# Fitting a minibinder to an acetyltransferase-like enzyme

A tryptophan sits on one of the target's strands, offering its broad indole ring to a binder, with a methionine and a phenylalanine on strands nearby. The target is an acetyltransferase-like isoleucine patch superfamily enzyme from Chitinophaga ginsengisoli, possibly just one domain of it. All structures and binding outcomes here are computed, not measured.

Target sequence: MVANTKRAMEITDRINRLTFNDADEIRALFSELICKSVDKNFLLLPPFYTAGGDEIRVGRNVFINQNCTLYDLGGLDIGDDVMIGPNVSIITTGHPLDPSPRRAVTIGRPIVIEKNVWIAASTTIIGGDDRSKLSCSYRRCGHQGRSRECACWWKSRACYS

Starting binder, 63 residues: SDELQERVRNLADMLREMYQDVMDELDEDGGDNEEEAKEVEREYRIMMRTLEAMAESAGLDLN

Modelled complex:
Amino acid sequence: MVANTKRAMEITDRINRLTFNDADEIRALFSELICKSVDKNFLLLPPFYTAGGDEIRVGRNVFINQNCTLYDLGGLDIGDDVMIGPNVSIITTGHPLDPSPRRAVTIGRPIVIEKNVWIAASTTIIGGDDRSKLSCSYRRCGHQGRSRECACWWKSRACYS
Amino acid sequence: SDELQERVRNLADMLREMYQDVMDELDEDGGDNEEEAKEVEREYRIMMRTLEAMAESAGLDLN
């Protein structure tokens, strides 16, 4: 865990010295950070911060605006065509049930940002056992679901039509 | 740079489509969504301003 955190800090330090004009280099560094291939249309504006990076998955055509912090220890799936506004924090790590050695008792529930979600500026998303804690300014995904099951900002129905 | 401009243009198109779809749905829900519509418009302007800055002349520093 500490070694992976140091790796991630070194890679994000390199990302954070670049600008949007270096988009291809940023995409390559982000692919290195998450240990997975990244779509050619991926676009990220520095600065960017993460805990490890290797638990992040990104779909096609994802845009991440500046000053976002994605702490991925519980797993973070970002769907196709997601747009993330500036200054967004997504924190996936749940509280351990047992305070013993950290790696033995991490209870992670991944946060899934469904495809075609638009996350507003300065949103904070904290992982738990229920994705309905995602703040939705437009309750469209909760409209069929004006139930308590809305888990996203400005969701897919709008993008599908 | 031509590839970057194309990517930014595609993002702007996607943002415009998302914005219109959200606003259309707010109108369909009976029109009692004025505060949310203002919030959506504000977030659209924030993101579009960023994309416009990226689309302008070379070397804009976003920080």

That tryptophan is the target's W118, and its neighbours are M83 and F63. The binder lays two helices across them. Each trial makes one mutation in the binder and compares the result with the incumbent, the best design so far.

## Trial 1: E36->N

What happens to binding in the E36->N variant? It likely stays put. E36, on the binder's second helix, only grazes the target's Y138 and W154, and the shorter, neutral asparagine finds no steady partner. The binder shifts, losing contacts from its V22 to the target's W154 and from its E25 to the target's R157. These losses appear to cost little, and the starting design remains the incumbent.

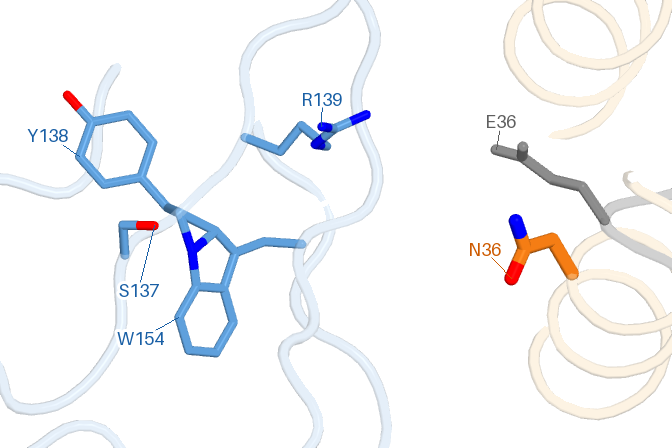
E36->N near the target's Y138 and W154, with the old side chain in gray, the new one in orange and target residues in blue. Throughout, dashed lines are the polar contacts of just the one model drawn; the text goes by what most predictions agree on, which may be fewer bonds.

## Trial 2: V22->A

How does V22->A alter the way the binder recognises the target? Predicted recognition is about as good as before. V22, on the first helix, rests against the target's W154, while the smaller alanine merely brushes R140. The binder shifts, its V40 also leaves W154, and its E25 loses the salt bridge to the target's R157. This edge of the site seems forgiving, and the incumbent stays.

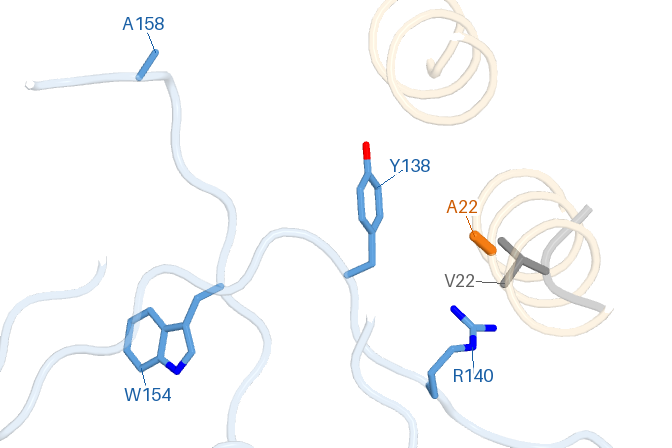
V22->A with the target's Y138, R140 and W154.

## Trial 3: E43->W

How is binding affected by E43->W? Negatively, in the prediction. The binder's E43, on the second helix, lies against the target's W118, A120 and W154 and hydrogen-bonds to the backbone of A121. Tryptophan keeps W118 and A120 and reaches W153 and K155, but that hydrogen bond disappears. The binder shifts and again loses its V22 and E25 contacts.

Similar losses at V22 and E25 are tolerated in the first two trials, so the likelier culprit is replacing a hydrogen-bond acceptor with a bulky ring. E43 is retained.

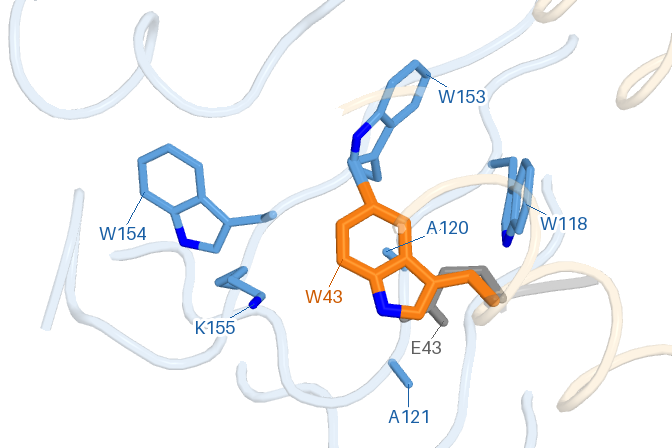
E43->W with the target's W118, A120, A121, W153, W154 and K155.

## Trial 4: L60->Y

Should you expect L60->Y to leave binding intact, or change it? Expect it to stay intact. Position 60 lies in a loop near the binder's end, where neither leucine nor tyrosine makes steady contact with the target. The added ring has no partner, and the incumbent is unchanged.

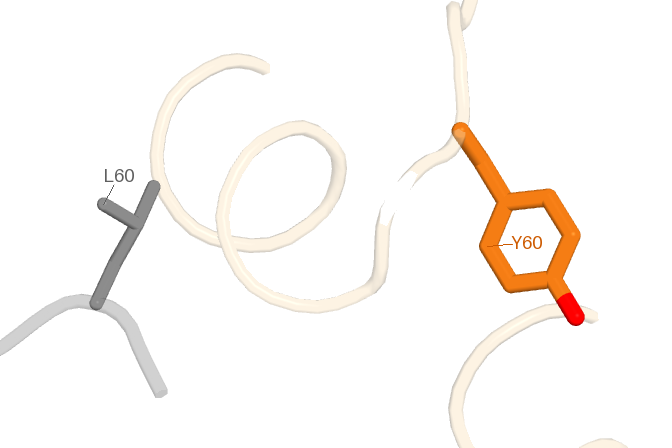
L60->Y, with the old binder laid onto the new pose and no target residue close enough to draw.

## Trial 5: E28->S

Is E28->S an upgrade? No, it is predicted to be more of a sidegrade. E28, on the first helix, makes only glancing contact with the target's R157, and serine has no steady contact at all. Such a loose pairing of opposite charges probably contributes little. The mutation is not kept.

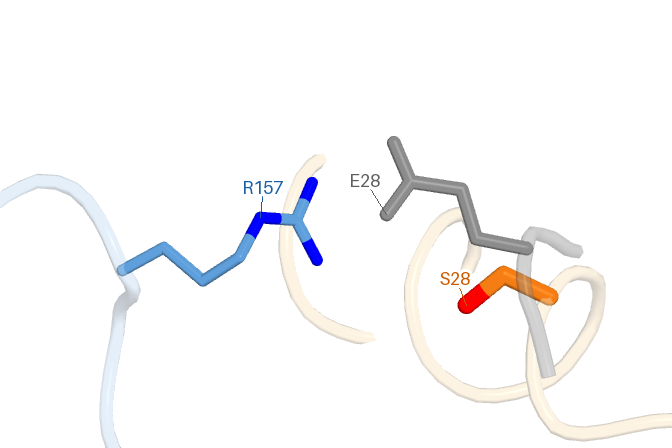
E28->S with the target's R157.

## Trial 6: L51->F

Does L51->F help or hurt? It helps predicted binding. Leucine at this second-helix position has no steady contact with the target, whereas phenylalanine reaches the target's F63. The larger, flat side chain plausibly covers hydrophobic surface that leucine leaves open. The gain comes even though the binder's E25 loses its salt bridge to the target's R157. This variant becomes the incumbent.

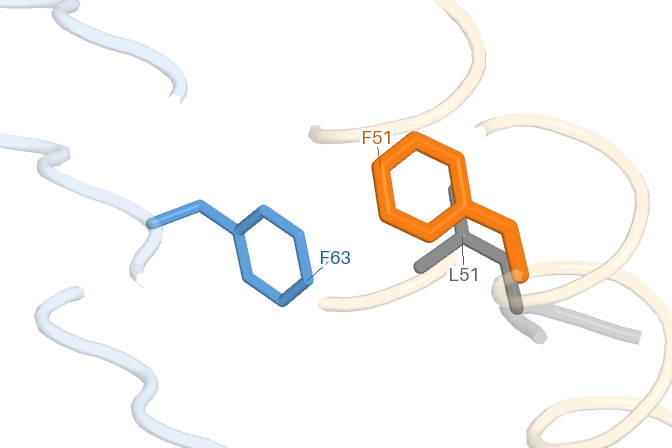
L51->F with the target's F63.

## Trial 7: L11->F

What happens to binding in the L11->F variant? It likely goes up. In the incumbent, L11 on the first helix touches the target's L43 and F63. Phenylalanine keeps both and extends to N41, N61 and V62, suggesting that it fills the available space more completely.

Nearby, the binder's R7 settles against the target's A23, and its N10 forms a hydrogen bond to the target's N61. The new incumbent carries both F11 and F51, placing an aromatic ring from each helix against the target's F63.

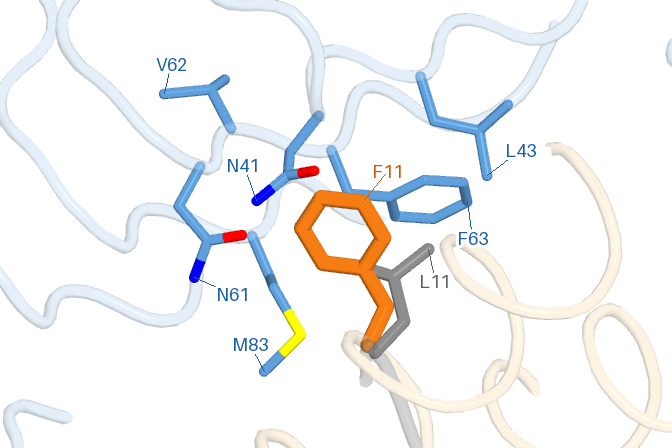
L11->F with the target's N41, L43, N61, V62, F63 and M83.

## Trial 8: E25->D

How does E25->D alter the way the binder recognises the target? Recognition is essentially unchanged in the model. E25, on the first helix, has no steady target contact in this incumbent. Aspartate offers the same charge on a shorter side chain and finds none either, so E25 stays.

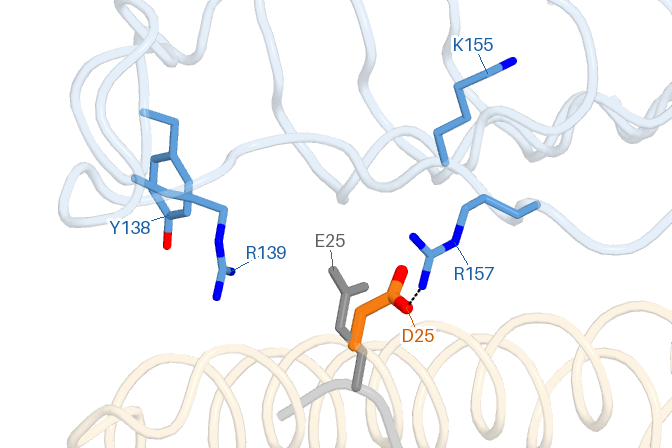
E25->D with the target's Y138, R139, K155 and R157.

## Trial 9: D21->E

How is binding affected by D21->E? It isn't, really, according to the prediction. D21, on the first helix, has no steady partner, while the longer glutamate hydrogen-bonds to the target's S156. The binder's E36 also meets the target's Y138. A hydrogen bond at the rim may do little more than replace one to water. The incumbent stands.

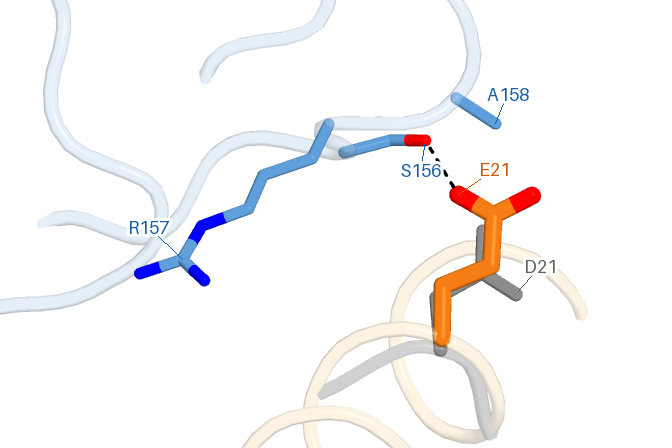
D21->E with the target's S156, R157 and A158.

## Trial 10: E36->M

Should you expect E36->M to leave binding intact, or change it? The prediction leaves it intact. The binder's E36 just skims the target's W154, whereas methionine nestles against both W154 and C152. A nonpolar side chain suits those neighbours, yet the added packing brings no clear benefit, and the mutation is set aside.

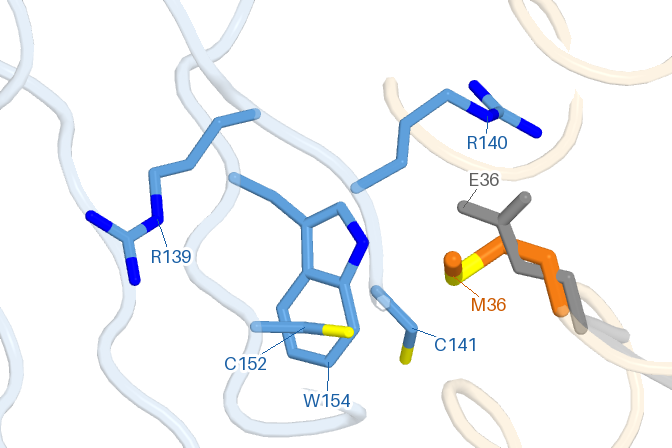
E36->M with the target's R140, C152 and W154.

## Trial 11: L15->Q

Is L15->Q an upgrade? Yes, it is a predicted upgrade. Leucine at this first-helix position lies against the target's M83 and W118, and glutamine touches the same residues. Its methylene groups can supply packing while its amide adds polarity.

On the other helix, the binder's T50 gains a hydrogen bond to the target's N65. A small adjustment in fit may be responsible, but the contacts at position 15 do not explain the gain. Q15 joins F11 and F51 in the new incumbent.

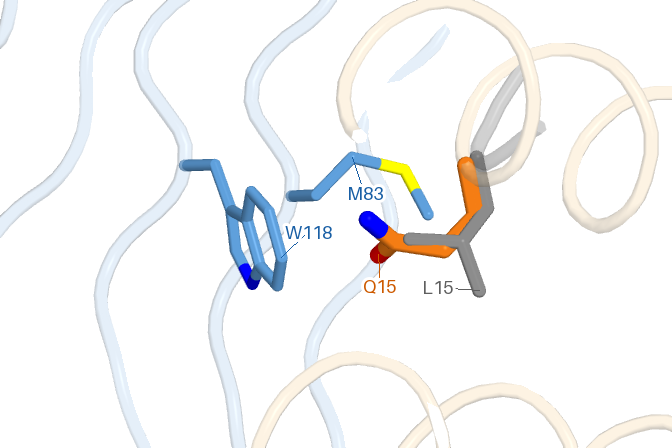
L15->Q with the target's M83 and W118.

## Trial 12: F51->M

Does F51->M help or hurt? It hurts predicted binding. The binder's F51 now touches both F63 and M83 of the target, and methionine keeps only F63. The binder's M54 gains contact with F63 and its E25 recovers the salt bridge to the target's R157, but these do not compensate.

Both leucine and methionine fare worse than phenylalanine here, which suggests that the breadth and rigidity of the ring matter beyond hydrophobicity alone. F51 stays.

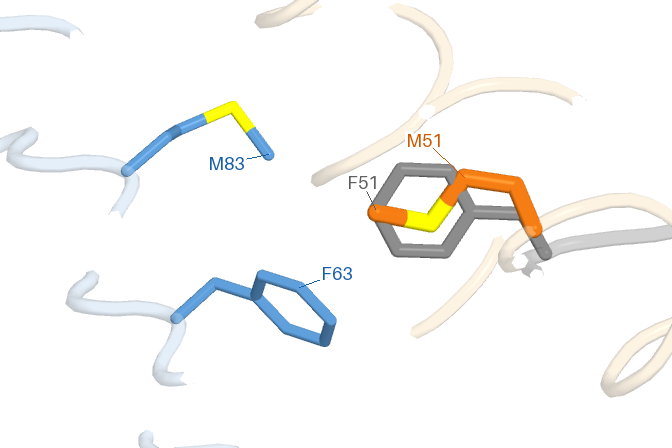
F51->M with the target's F63 and M83.

## Trial 13: D21->E

What happens to binding when D21->E is made in the present incumbent? It likely stays put. The binder's D21 now rests against the target's H143 and hydrogen-bonds to it, while glutamate has no steady contact. This mutation adds a hydrogen bond in trial 9 and removes one here, with little effect either time, so neither bond looks decisive. D21 remains.

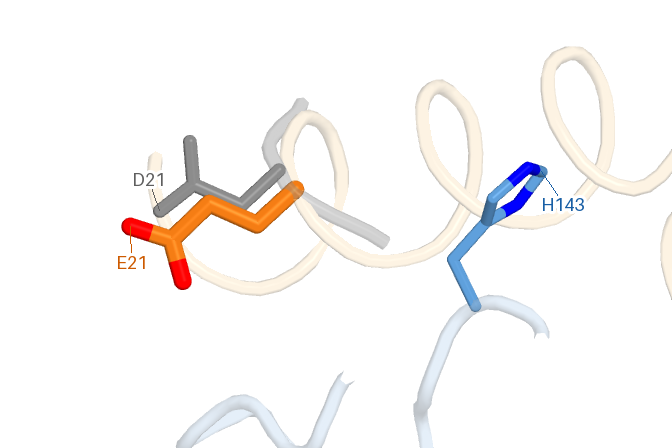
D21->E with the target's H143.

## Trial 14: E25->D

How does E25->D alter recognition now that Q15 is present? Predicted recognition is much the same. The binder's E25 grazes the target's C141, whereas aspartate forms a salt bridge with R157. The binder's D21 also gains hydrogen bonds to the target's S156 and the backbone of A158. The cost of shedding water may offset these polar contacts, and the incumbent holds.

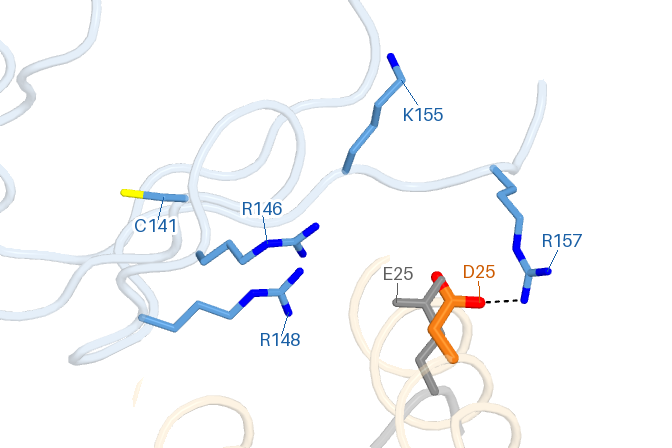
E25->D with the target's C141 and R157.

## Trial 15: E3->Q

How is binding affected by E3->Q? Hardly at all, in the model. E3, at the start of the first helix, puts a negative charge near the target's negatively charged D24. Neutral glutamine removes that pairing and only brushes D24. Any repulsion is apparently mild, perhaps because water screens it. The mutation is not adopted.

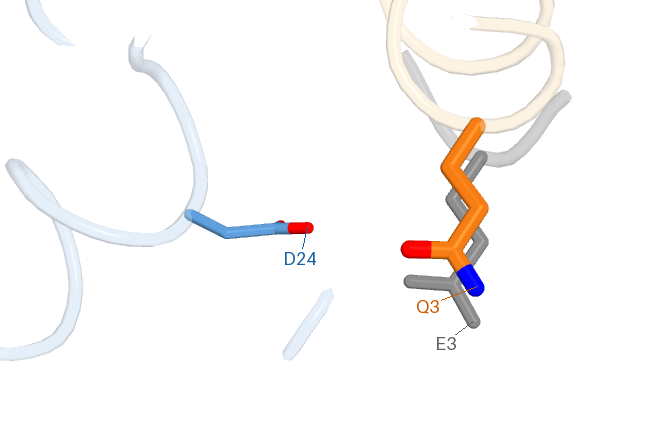
E3->Q with the target's D24.

## Trial 16: E36->M

Should you expect E36->M to leave this incumbent's binding intact, or change it? Expect it to stay intact. The binder's E36 now forms a salt bridge with the target's R140, and methionine gives that up without finding a steady replacement. With glutamate, asparagine and methionine all tolerated, this position appears to contribute little. E36 stays.

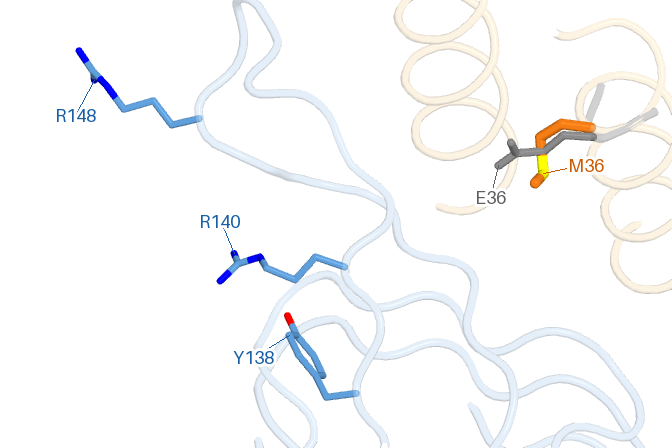
E36->M with the target's Y138, R140 and R148.

## Trial 17: E3->M

Is E3->M an upgrade? No, the prediction makes it a sidegrade. Methionine removes the binder's negative charge near the target's D24 but makes no steady contact of its own. Polar and nonpolar replacements give the same result, so this charge pairing probably does not limit the design. The incumbent keeps E3.

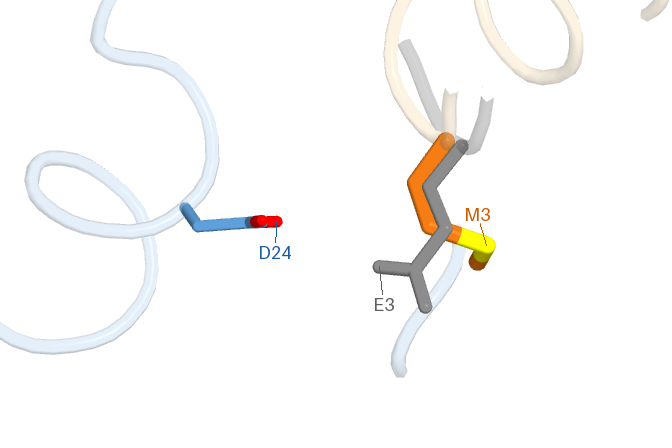
E3->M with the target's D24.

## Trial 18: F11->W

Does F11->W help or hurt? It hurts predicted binding, by a large margin. The binder's F11 fits among the target's N41, L43, N61, V62, F63 and M83. Tryptophan keeps most of this packing and trades its packing on N41 for a hydrogen bond to that residue's backbone. The binder's N10, however, loses its hydrogen bond to the target's N61.

New contacts from the binder's M18 and D21 to the target's S156, and from its Y19 to W118, do not rescue the variant. The contacts alone do not account for so large a drop. One inference is that leucine underfills this space, phenylalanine fits, and tryptophan is too bulky. F11 stays.

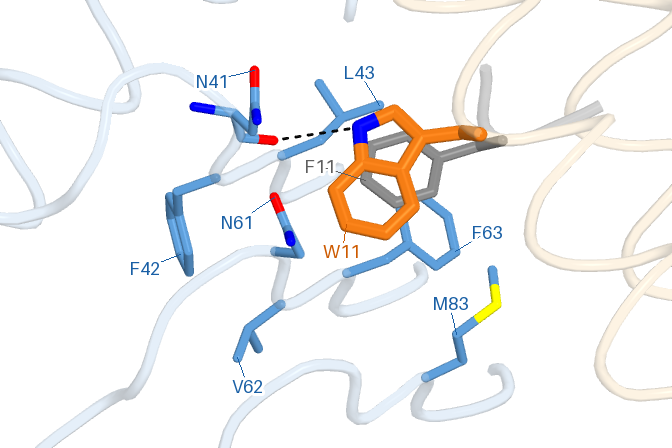
F11->W with the target's N41, L43, N61, V62, F63 and M83.

## Trial 19: E17->R

What happens to binding in the E17->R variant? It likely stays put. Neither glutamate nor arginine at this first-helix position makes steady contact with the target. Elsewhere, the binder's D21 hydrogen-bonds to the target's S156, and its E25 and E28 engage R157, the latter through a salt bridge. These rim contacts again bring no clear advantage, and the mutation is not kept.

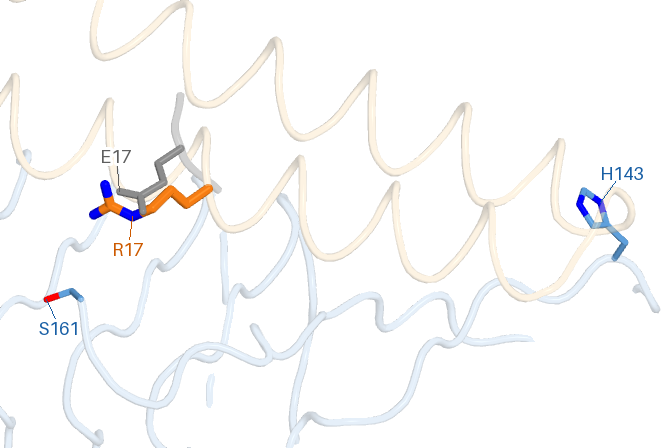
E17->R with the target's H143 and S161.

## The best design

The best design is the incumbent from trial 11, carrying L11->F/L15->Q/L51->F. Its predicted binding is far better than that of the starting design, and its interface is modelled with confidence.

Final sequence: SDELQERVRNFADMQREMYQDVMDELDEDGGDNEEEAKEVEREYRIMMRTFEAMAESAGLDLN

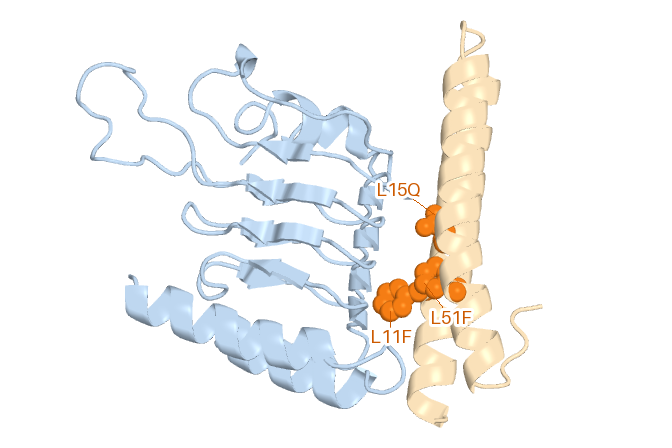
The whole final complex, with the target in pale blue, the binder in pale orange and the side chains that differ from the start as orange spheres.

## What this target wants from a binder

The predictions favor close coverage of the target's F63 and M83, with phenylalanine at binder positions 11 and 51. At position 15, beside the target's M83 and W118, they prefer glutamine to leucine, for reasons that remain unclear. At position 43 they prefer glutamate, which lies against W118 and hydrogen-bonds to the backbone of A121, to tryptophan.

Other binder residues complete the modelled interface, although no trial tests them. M14, M18 and M47 cover the target's M83, V40 and Y44 meet W118, I46 rests on P86, and L4 and M54 reach F20. Around this largely nonpolar surface, the binder's R7 forms a salt bridge with the target's D24, while its N10 and T50 hydrogen-bond to N61 and N65.

The predictions argue against tryptophan at binder position 43 and especially at 11, against leucine at 11, and against leucine or methionine at 51. They are indifferent to the substitutions tried at 3, 17, 21, 22, 25, 28, 36 and 60, even when hydrogen bonds or salt bridges come and go. Above all, they favor side chains of the right size and shape over the hydrophobic centre of the site.